# The interface of a minibinder with a DUF4625 domain

The surface that the binder covers is a patchwork of strands and loops, with exposed tyrosines at its centre and charged side chains around them. It belongs to a DUF4625 domain-containing protein from an Ignavibacteriota bacterium, and the binder is a helical miniprotein of 77 residues.

Target sequence: MKKQFFNAAAIAISFLLFSACNNIERHVSDEILEVKLGEYVYQSFTLNENRKKSFNLLVDFTHVSGPSADILLLEKDEFNLLEDGKFVETDYKDKLDVRESFKEEIYLGKPYHDEQYYIVIKHHRSSFIADNIRFKISYEVVEDED

Starting binder: SADEAYKQYLLAVLNAGAEEEGDPEEDEEFIDYLLENSRDEVLRQQRLMSPEEFTRYLKKLFRRWDIYMHAQRRARQ

The predicted pose of the binder on its target:
């Protein structure tokens, strides 16, 4: 019994390592998370260098309750600015004033260097409604077919 | 020419430390785009950065260009 349990854990660890090496990552969660006004919640993943393939991020956001959210896709340098309380410029990858659930495919491109990405959920930048946002977030990194 | 020499230098920087070779036609297209549209800014940044910082800068520009071109191709549909 103890031996079988230990072997199952070793298999799970090996599977995660293989997924990280080929940039195929999947995070599926039914957990309801909360974010308070003035705070943020995030998920992170690494996109490793691969000069032969392009990748997409599939995002599945469920808005359970509360005011509108901003959902940002940040690289490491941008996340450091956020952590420092500095302005982070938004771009086409970001979803602002999100009031409803959505699914989206975001092109990540062909990675010529390793990069750390952060999927950040926070209150909409122009909203001061103090109710917590309750939400679910799942994501998957996949190869772009083209 | 001096322009061609600089192009070859940037191609070498883009591929510095690469574990696998990229698509040389795509790399050249990127460098041509960069020199046509941002030459002065690239030269300015090169003077401000260490060689390692400049390599990382150029690789980040490649990704932004790749994303831009992908969006342009979809917009033509």
């Amino acid at each position: 019994m103890k031996k079988q349990f230990f072997n199952a854990a070793a298999i799970a660890i090996s599977f995660l390592l293989f997924s990280a090496c080929n940039n195929i990552e999947r995070h599926v969660s039914d957990e309801i998370l909360e974010v308070k006004l003035g705070e943020y919640v995030y998920q992170s993943f690494t996109l490793n260098e691969n000069r032969k393939k392009s990748f997409n991020l599939l995002v599945d956001f469920t808005h359970v309750s509360g005011p509108s959210a901003d959902i940002l896709l940040l690289e490491k340098d941008e996340f450091n600015l956020l952590e420092d309380g500095k302005f982070v410029e938004t771009d086409y990858k970001d979803k602002l004033d999100v009031r409803e659930s959505f699914k989206e495919e975001i092109y990540l491109g062909k990675p010529y260097h390793d990069e750390q990405y952060y999927i950040v959920i926070k209150h909409h930048r122009s909203s001061f409604i103090a109710d917590n946002i309750r939400f679910k977030i799942s994501y998957e990194v996949v190869e772009d077919e083209d | 020419s001096a322009d061609e020499a600089y192009k070859q230098y940037l191609l070498a920087v883009l591929n510095a430390g690469a574990e696998e070779e990229g698509d040389p036609e795509e790399d050249e297209e990127f460098i041509d785009y960069l020199l046509e549209n941002s030459r002065d800014e690239v030269l300015r940044q090169q003077r401000l950065m260490s060689p390692e910082e400049f390599t990382r800068y150029l690789k980040k520009l490649f990704r932004r260009w790749d994303i831009y071109m992908h969006a342009q191709r979809r917009a033509r549909q």

All structures and effects described here come from computation, and none from experiment.

At the start, the binder's helix 4 lies across target Y92, Y107, Y112 and H113. Helix 1 and the following loop meet target R51, while helix 2 reaches target K110 and Y112. Each candidate adds mutations to the current lead, the best binder so far, and is compared with it.

## The tyrosine patch and the binder's periphery

The modeled complex suggests that E21P+I67L tightens binding relative to the starting design. In helix 4, L67 keeps the isoleucine's contacts with target Y92 and Y107 and exchanges L108 for D91. Position 21 only grazes target R51 and K52 before and after, although proline may stiffen its loop. The binder also settles differently: its L14 and D27 turn from target Y112 to R51, and its K59 pairs with target E49. Neither mutation can be credited alone, and both pass into the current lead.

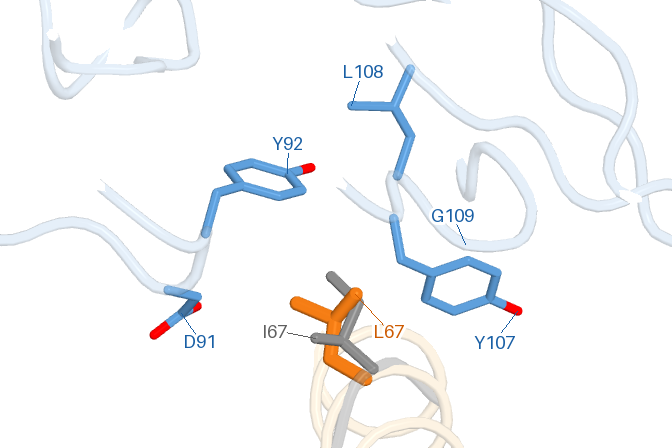
I67L beside target Y92, Y107 and L108, with the old side chain in gray, the new one in orange and target residues in blue. Dashes in these pictures mark polar contacts in a single prediction; the text goes by what most predictions agree on, which may be fewer bonds.

Carrying G17Y+H70M, the binder is predicted to interact more weakly with the target than the current lead does. The loop tyrosine, like the glycine, hardly reaches target E49, and M70 rests against target Y107 as the histidine did. Contacts do not explain the decline, which may reflect the loss of a flexible glycine or of a ring against Y107. The pair is discarded.

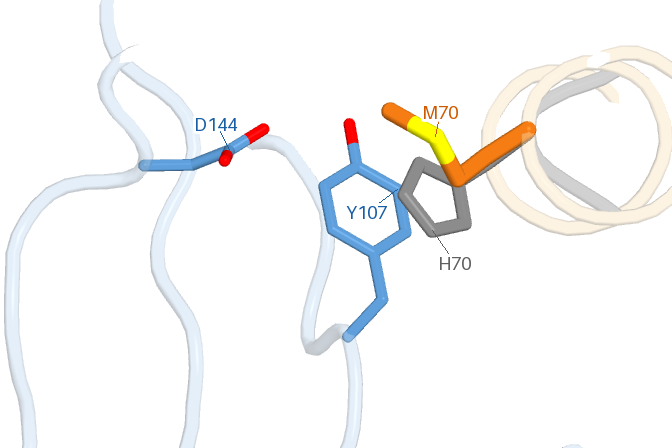
H70M with target Y107 and D144.

In the N15W+R56V variant, the binder's computed hold is essentially unchanged. Tryptophan gives up the hydrogen bond from N15 in helix 1 to target R51, and valine loses the faint contact of R56 in helix 4 with target Y112 and H113. The binder repositions, returning L14 and D27 to target Y112, which may offset these losses. The current lead stays.

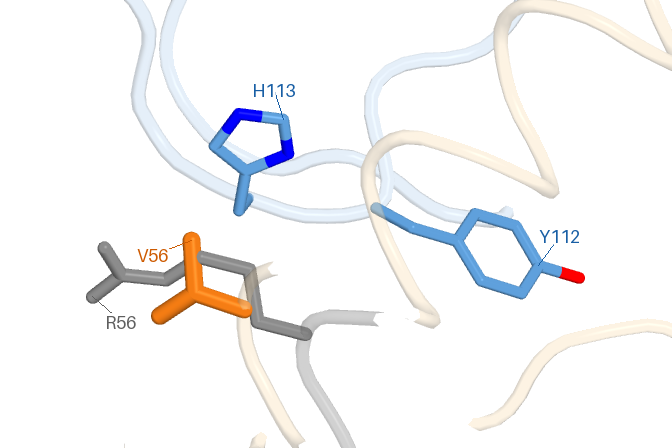
R56V with target Y112 and H113.

Our model suggests that E53A does not appreciably affect recognition of the target. This helix 4 position makes no lasting contact as either glutamate or alanine, so its charge appears dispensable. The mutation is not kept.

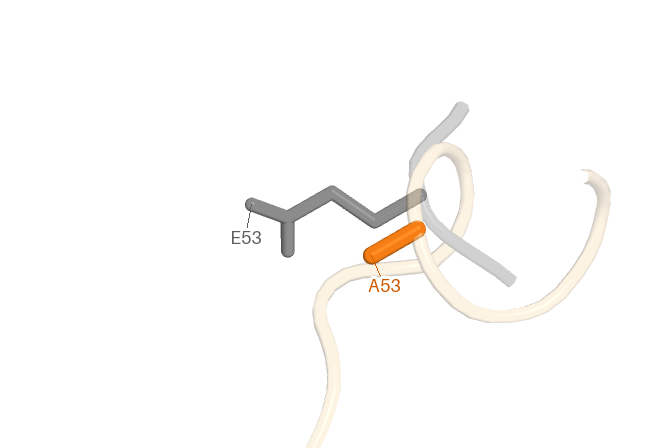
E53A, with no target residue near enough to be drawn.

In silico, the affinity of the L67V+H70L variant declines sharply relative to the current lead. Where leucine lay against target D91, Y92 and Y107, the shorter valine only skims the patch and no longer meets Y92. L70 still touches target Y107, but without a ring. Poorer coverage of the tyrosines is a plausible cause, despite a new salt bridge from binder K60 to target E75, and the candidate is dropped.

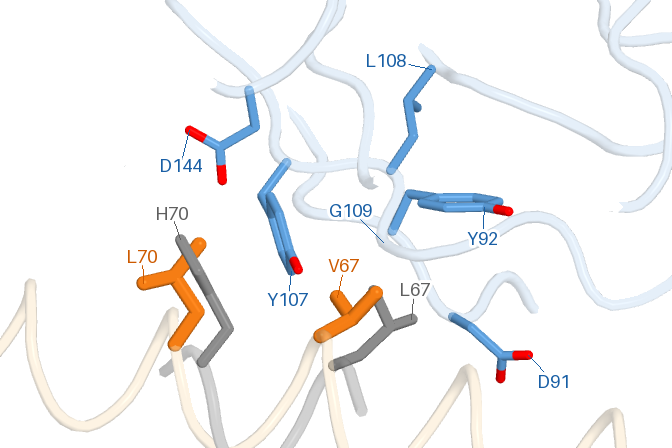
L67V+H70L with target D91, Y92, Y107 and L108.

## The edge around target E49 and R51

The modeled complex suggests that A16H leaves binding much as it is. Histidine at this loop position remains on the fringe of target E49, as alanine was, so its extra bulk finds no partner. The current lead retains alanine.

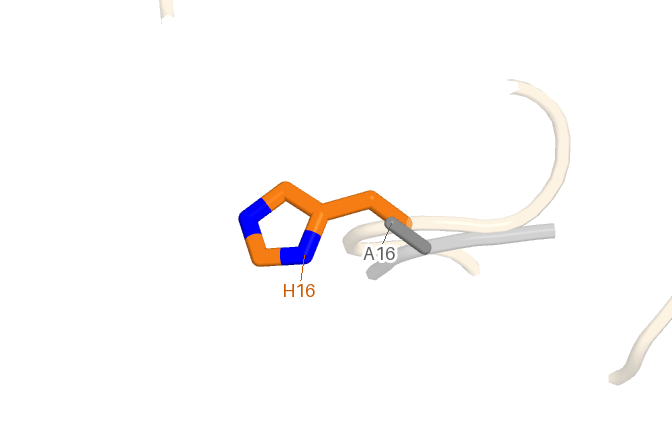
A16H, with no target residue within drawing range.

Carrying A18D, the binder forms a predicted interaction far weaker than that of the current lead. The loop alanine sits against target R51, and aspartate keeps that contact and adds a salt bridge, while binder K60 gains one with target D77. However, the new carboxylate also lies near target E49. Repulsion, together with the cost of stripping water from a charge, probably outweighs the pairing, and A18D is rejected.

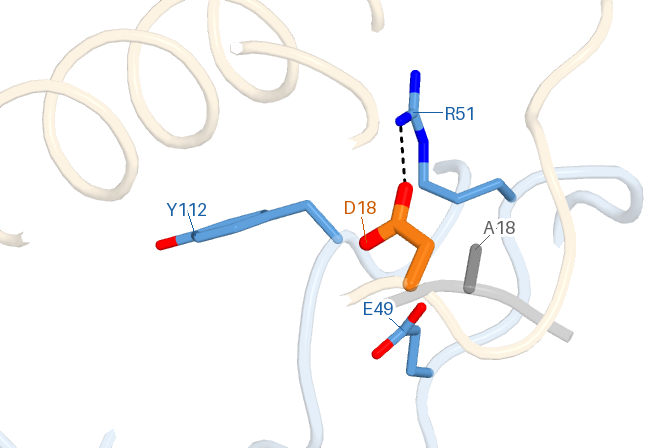
A18D with target E49, R51 and Y112.

In the D27E variant, the binder's modeled hold is stronger. The helix 2 aspartate formed a salt bridge with target R51, whereas glutamate, one methylene longer, lies against target Y112 and hydrogen bonds to it. Binder L14 also moves onto Y112, and K59 leaves target E49 while gaining contact with H113. Since aspartate reaches Y112 in some earlier models, the benefit may lie in reaching it more comfortably. D27E joins the current lead.

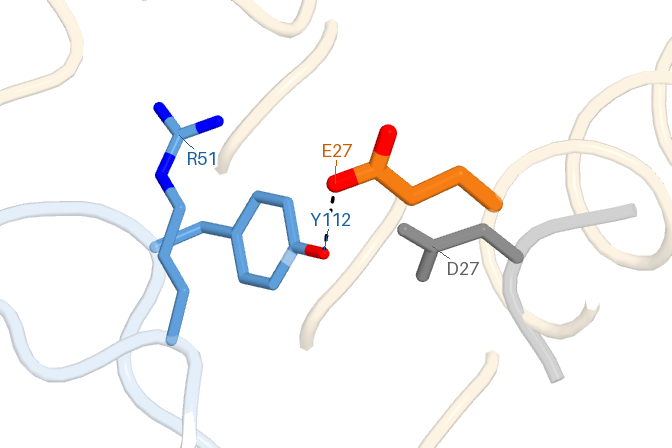
D27E with target R51 and Y112.

## Helix 4 and the region around target Y112

Our model suggests that F62L+L67I severely hinders recognition of the target. L62 still touches target Y112, and I67 meets the same target residues that leucine does in the current lead: Y92, Y107 and L108. The clearer change lies elsewhere, as binder L14 and E27 both let go of Y112 and E27 turns to target R51. That release may account for the decline, and neither mutation is retained.

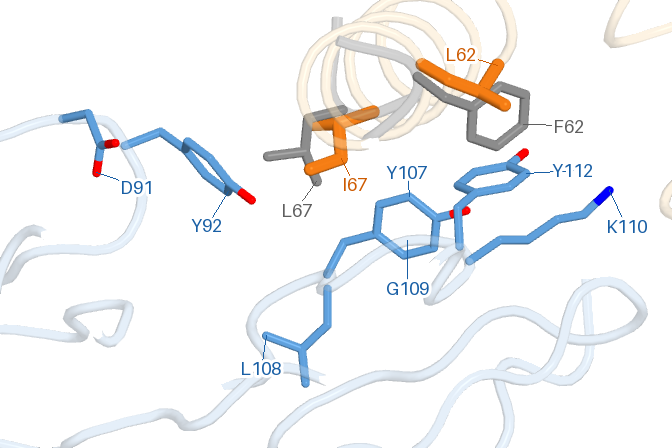
F62L+L67I with target Y92, Y107, L108 and Y112.

In silico, the affinity of the F62L+R63E variant falls far below that of the current lead. R63 formed salt bridges with target E75 and D91 and a hydrogen bond with Y92. Glutamate instead finds hydrogen bonds around target Y112 and H113, but brings negative charge close to E75. Although L62 stays against target Y112, binder L14 and E27 again leave it. Charge repulsion and this rearrangement could both contribute, and the pair is set aside.

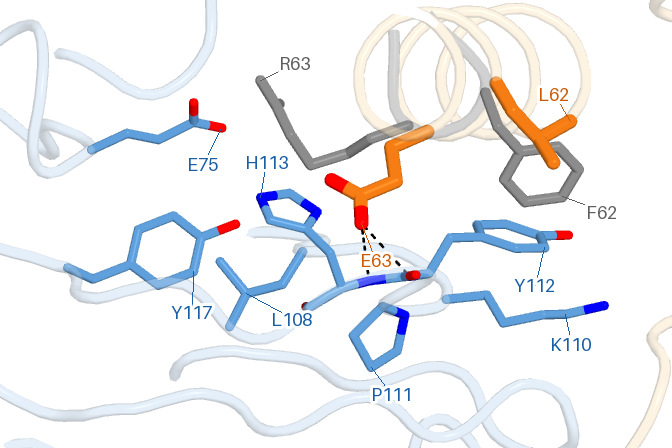
F62L+R63E with target E75, P111, Y112 and H113.

The modeled complex suggests that E19K+K59H tightens binding. The loop glutamate scarcely met target E49, whereas K19 rests against it, makes a backbone hydrogen bond with it and forms a salt bridge with target D114. H59 preserves the lysine's contacts with target Y112 and H113, adds a hydrogen bond to H113 and removes a positive charge near target R51. Binder E20 and R56 also engage target R51 and H113, respectively, although K60 loses its links to target E75 and E115. Both mutations appear to suit the local charge, and they enter the current lead together.

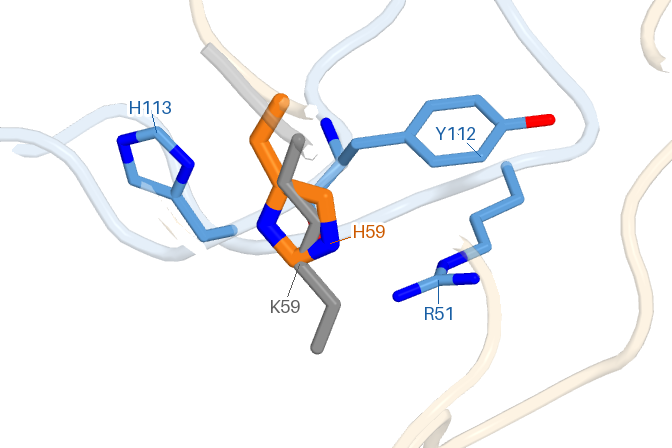
K59H with target R51, Y112 and H113.

Carrying L14A+L67K, the binder is expected to interact more weakly than the current lead. A14 keeps the backbone hydrogen bond to target R51, which needs no side chain, but no longer reaches target Y112. K67 still lies along target Y92 and Y107, now placing a charge beside their rings, and binder R64 loses contact with target D91. Either loss of hydrophobic character could be responsible, and both leucines stay.

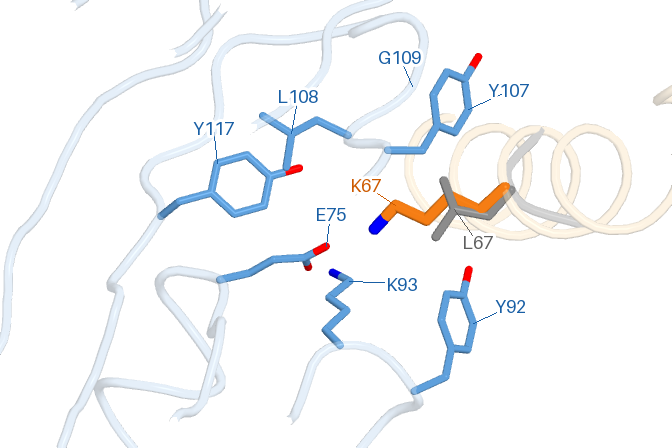
L67K with target Y92, Y107 and L108.

In the R56Q+H59A variant, the binder's predicted hold is weaker. Glutamine only brushes target H113, against which R56 rested, and A59 stays near target Y112 and H113 but cannot hydrogen bond through its side chain. Binder N15 and R63 also lose their links to target R51 and D91, respectively. A looser grip on H113 is one reasonable explanation, and the current lead stands.

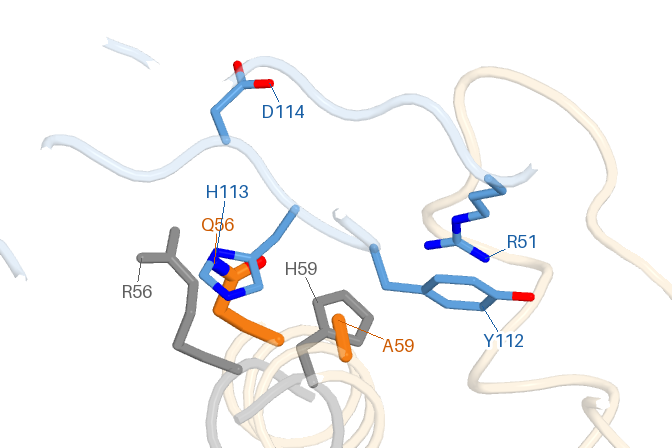
R56Q+H59A with target R51, Y112 and H113.

## The acidic border and the tyrosine patch

Our model suggests that K19R+K60E hinders recognition of the target. Arginine preserves the contacts of K19 and adds a salt bridge with target E49. Glutamate at position 60, however, loses the bridge to target D77 and finds no stable replacement, while binder R63 and R64 lose contact with target D91. The charge reversal is the likelier cause, though it is not tested alone. The candidate is discarded.

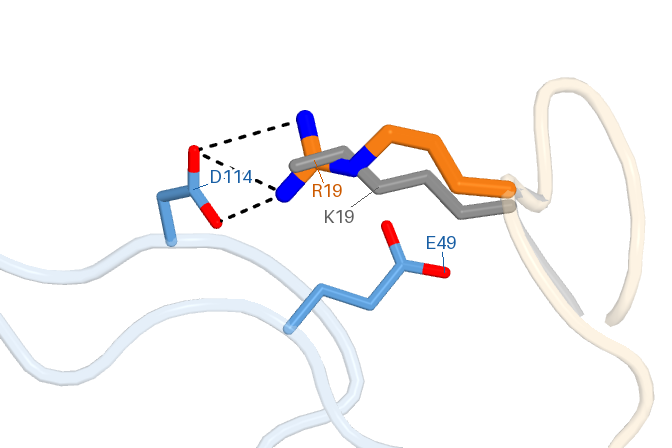
K19R with target E49 and D114.

In silico, the affinity of the F62L+R63N variant is about on par with that of the current lead. Asparagine trades the arginine's salt bridges with target E75 and D91 for hydrogen bonds to target Y92 and the L108 backbone, while binder K60 pairs with target E75 and E115. L62 remains against target Y112. Leucine at 62 is therefore not always costly, and position 63 seems to tolerate a neutral polar group better than an acid. The current lead is unchanged.

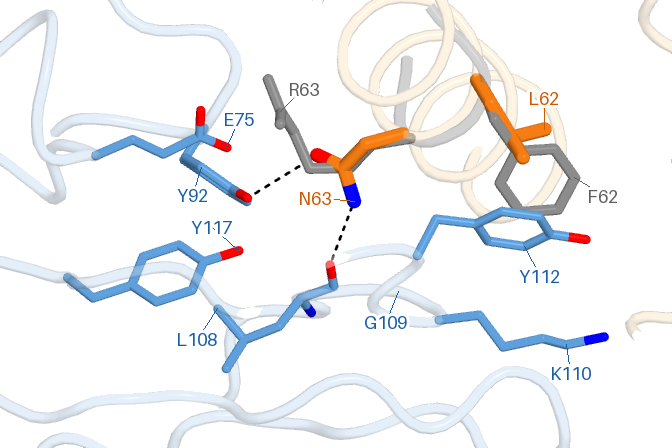
F62L+R63N with target E75, Y92, L108 and Y112.

The modeled complex suggests that R56Q+H70A greatly loosens binding. Q56 again retreats from target H113, and A70 offers target Y107 only a methyl group in place of a ring. Binder H59 switches its hydrogen bond from target H113 to R51, and R63 and R64 disengage from target D91. The decline exceeds that of R56Q+H59A, hinting that H70 matters, and the pair is rejected.

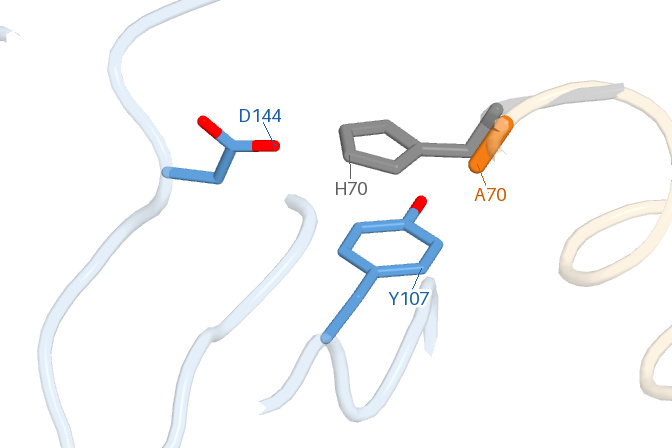
H70A with target Y107 and D144.

Carrying K60E+L67A, the binder forms a computed interaction much weaker than that of the current lead. E60 gives up the salt bridge with target D77 and sits near the negative charge of target E75, while A67 keeps target Y107 but loses Y92. A new hydrogen bond from binder H70 to target D144 apparently cannot offset the repulsion and reduced tyrosine coverage. Neither mutation is kept.

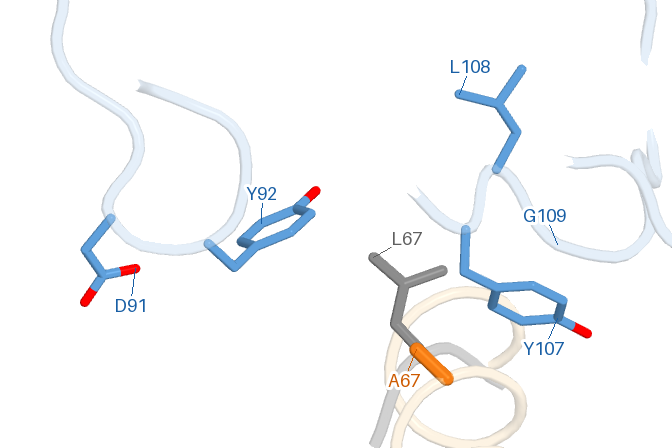
L67A with target D91, Y92 and Y107.

## What the target asks of a binder

The best design carries E19K+E21P+D27E+K59H+I67L. It is predicted to bind far better than the starting design, and its interface is modeled with confidence.

Final binder: SADEAYKQYLLAVLNAGAKEPGDPEEEEEFIDYLLENSRDEVLRQQRLMSPEEFTRYLHKLFRRWDLYMHAQRRARQ

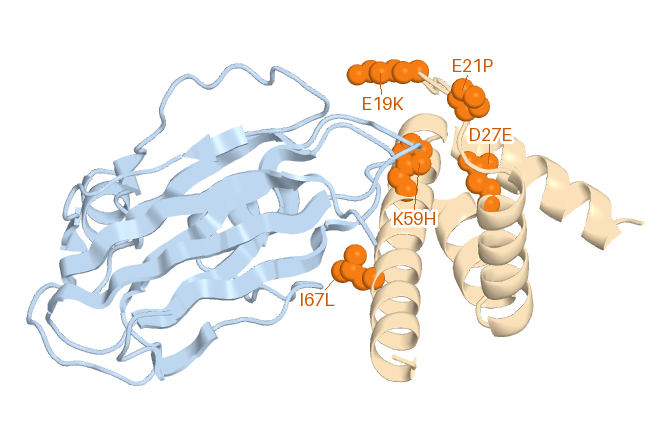
The final complex, with the target in pale blue, the binder in pale orange and side chains that differ from the start as orange spheres.

The predictions favor a binder that covers the target's exposed rings. Leucine at binder position 67 spans target Y92 and Y107, while H70 and the hydrogen-bonding D66 also engage Y107. Target Y112 is enclosed by hydrophobic L14 and F62, a glutamate at 27 and a histidine at 59 that also bonds to target H113, beside binder R56. Every candidate that replaces L67 or H70 fares worse, although each carries another mutation as well.

Around these rings, the predictions favor complementary charge: binder K19 for target D114, K60 for target D77, R63 and R64 for the acidic patch at target E75 and D91, and E26 for target K110. Neutral asparagine appears tolerable at 63, and binder positions 16 and 53 accept the changes tried without benefit. The models argue against small side chains at 67 and 70 and against acids at 18, 60 and 63, where even a new salt bridge or hydrogen bond may not repay the approach to a target carboxylate.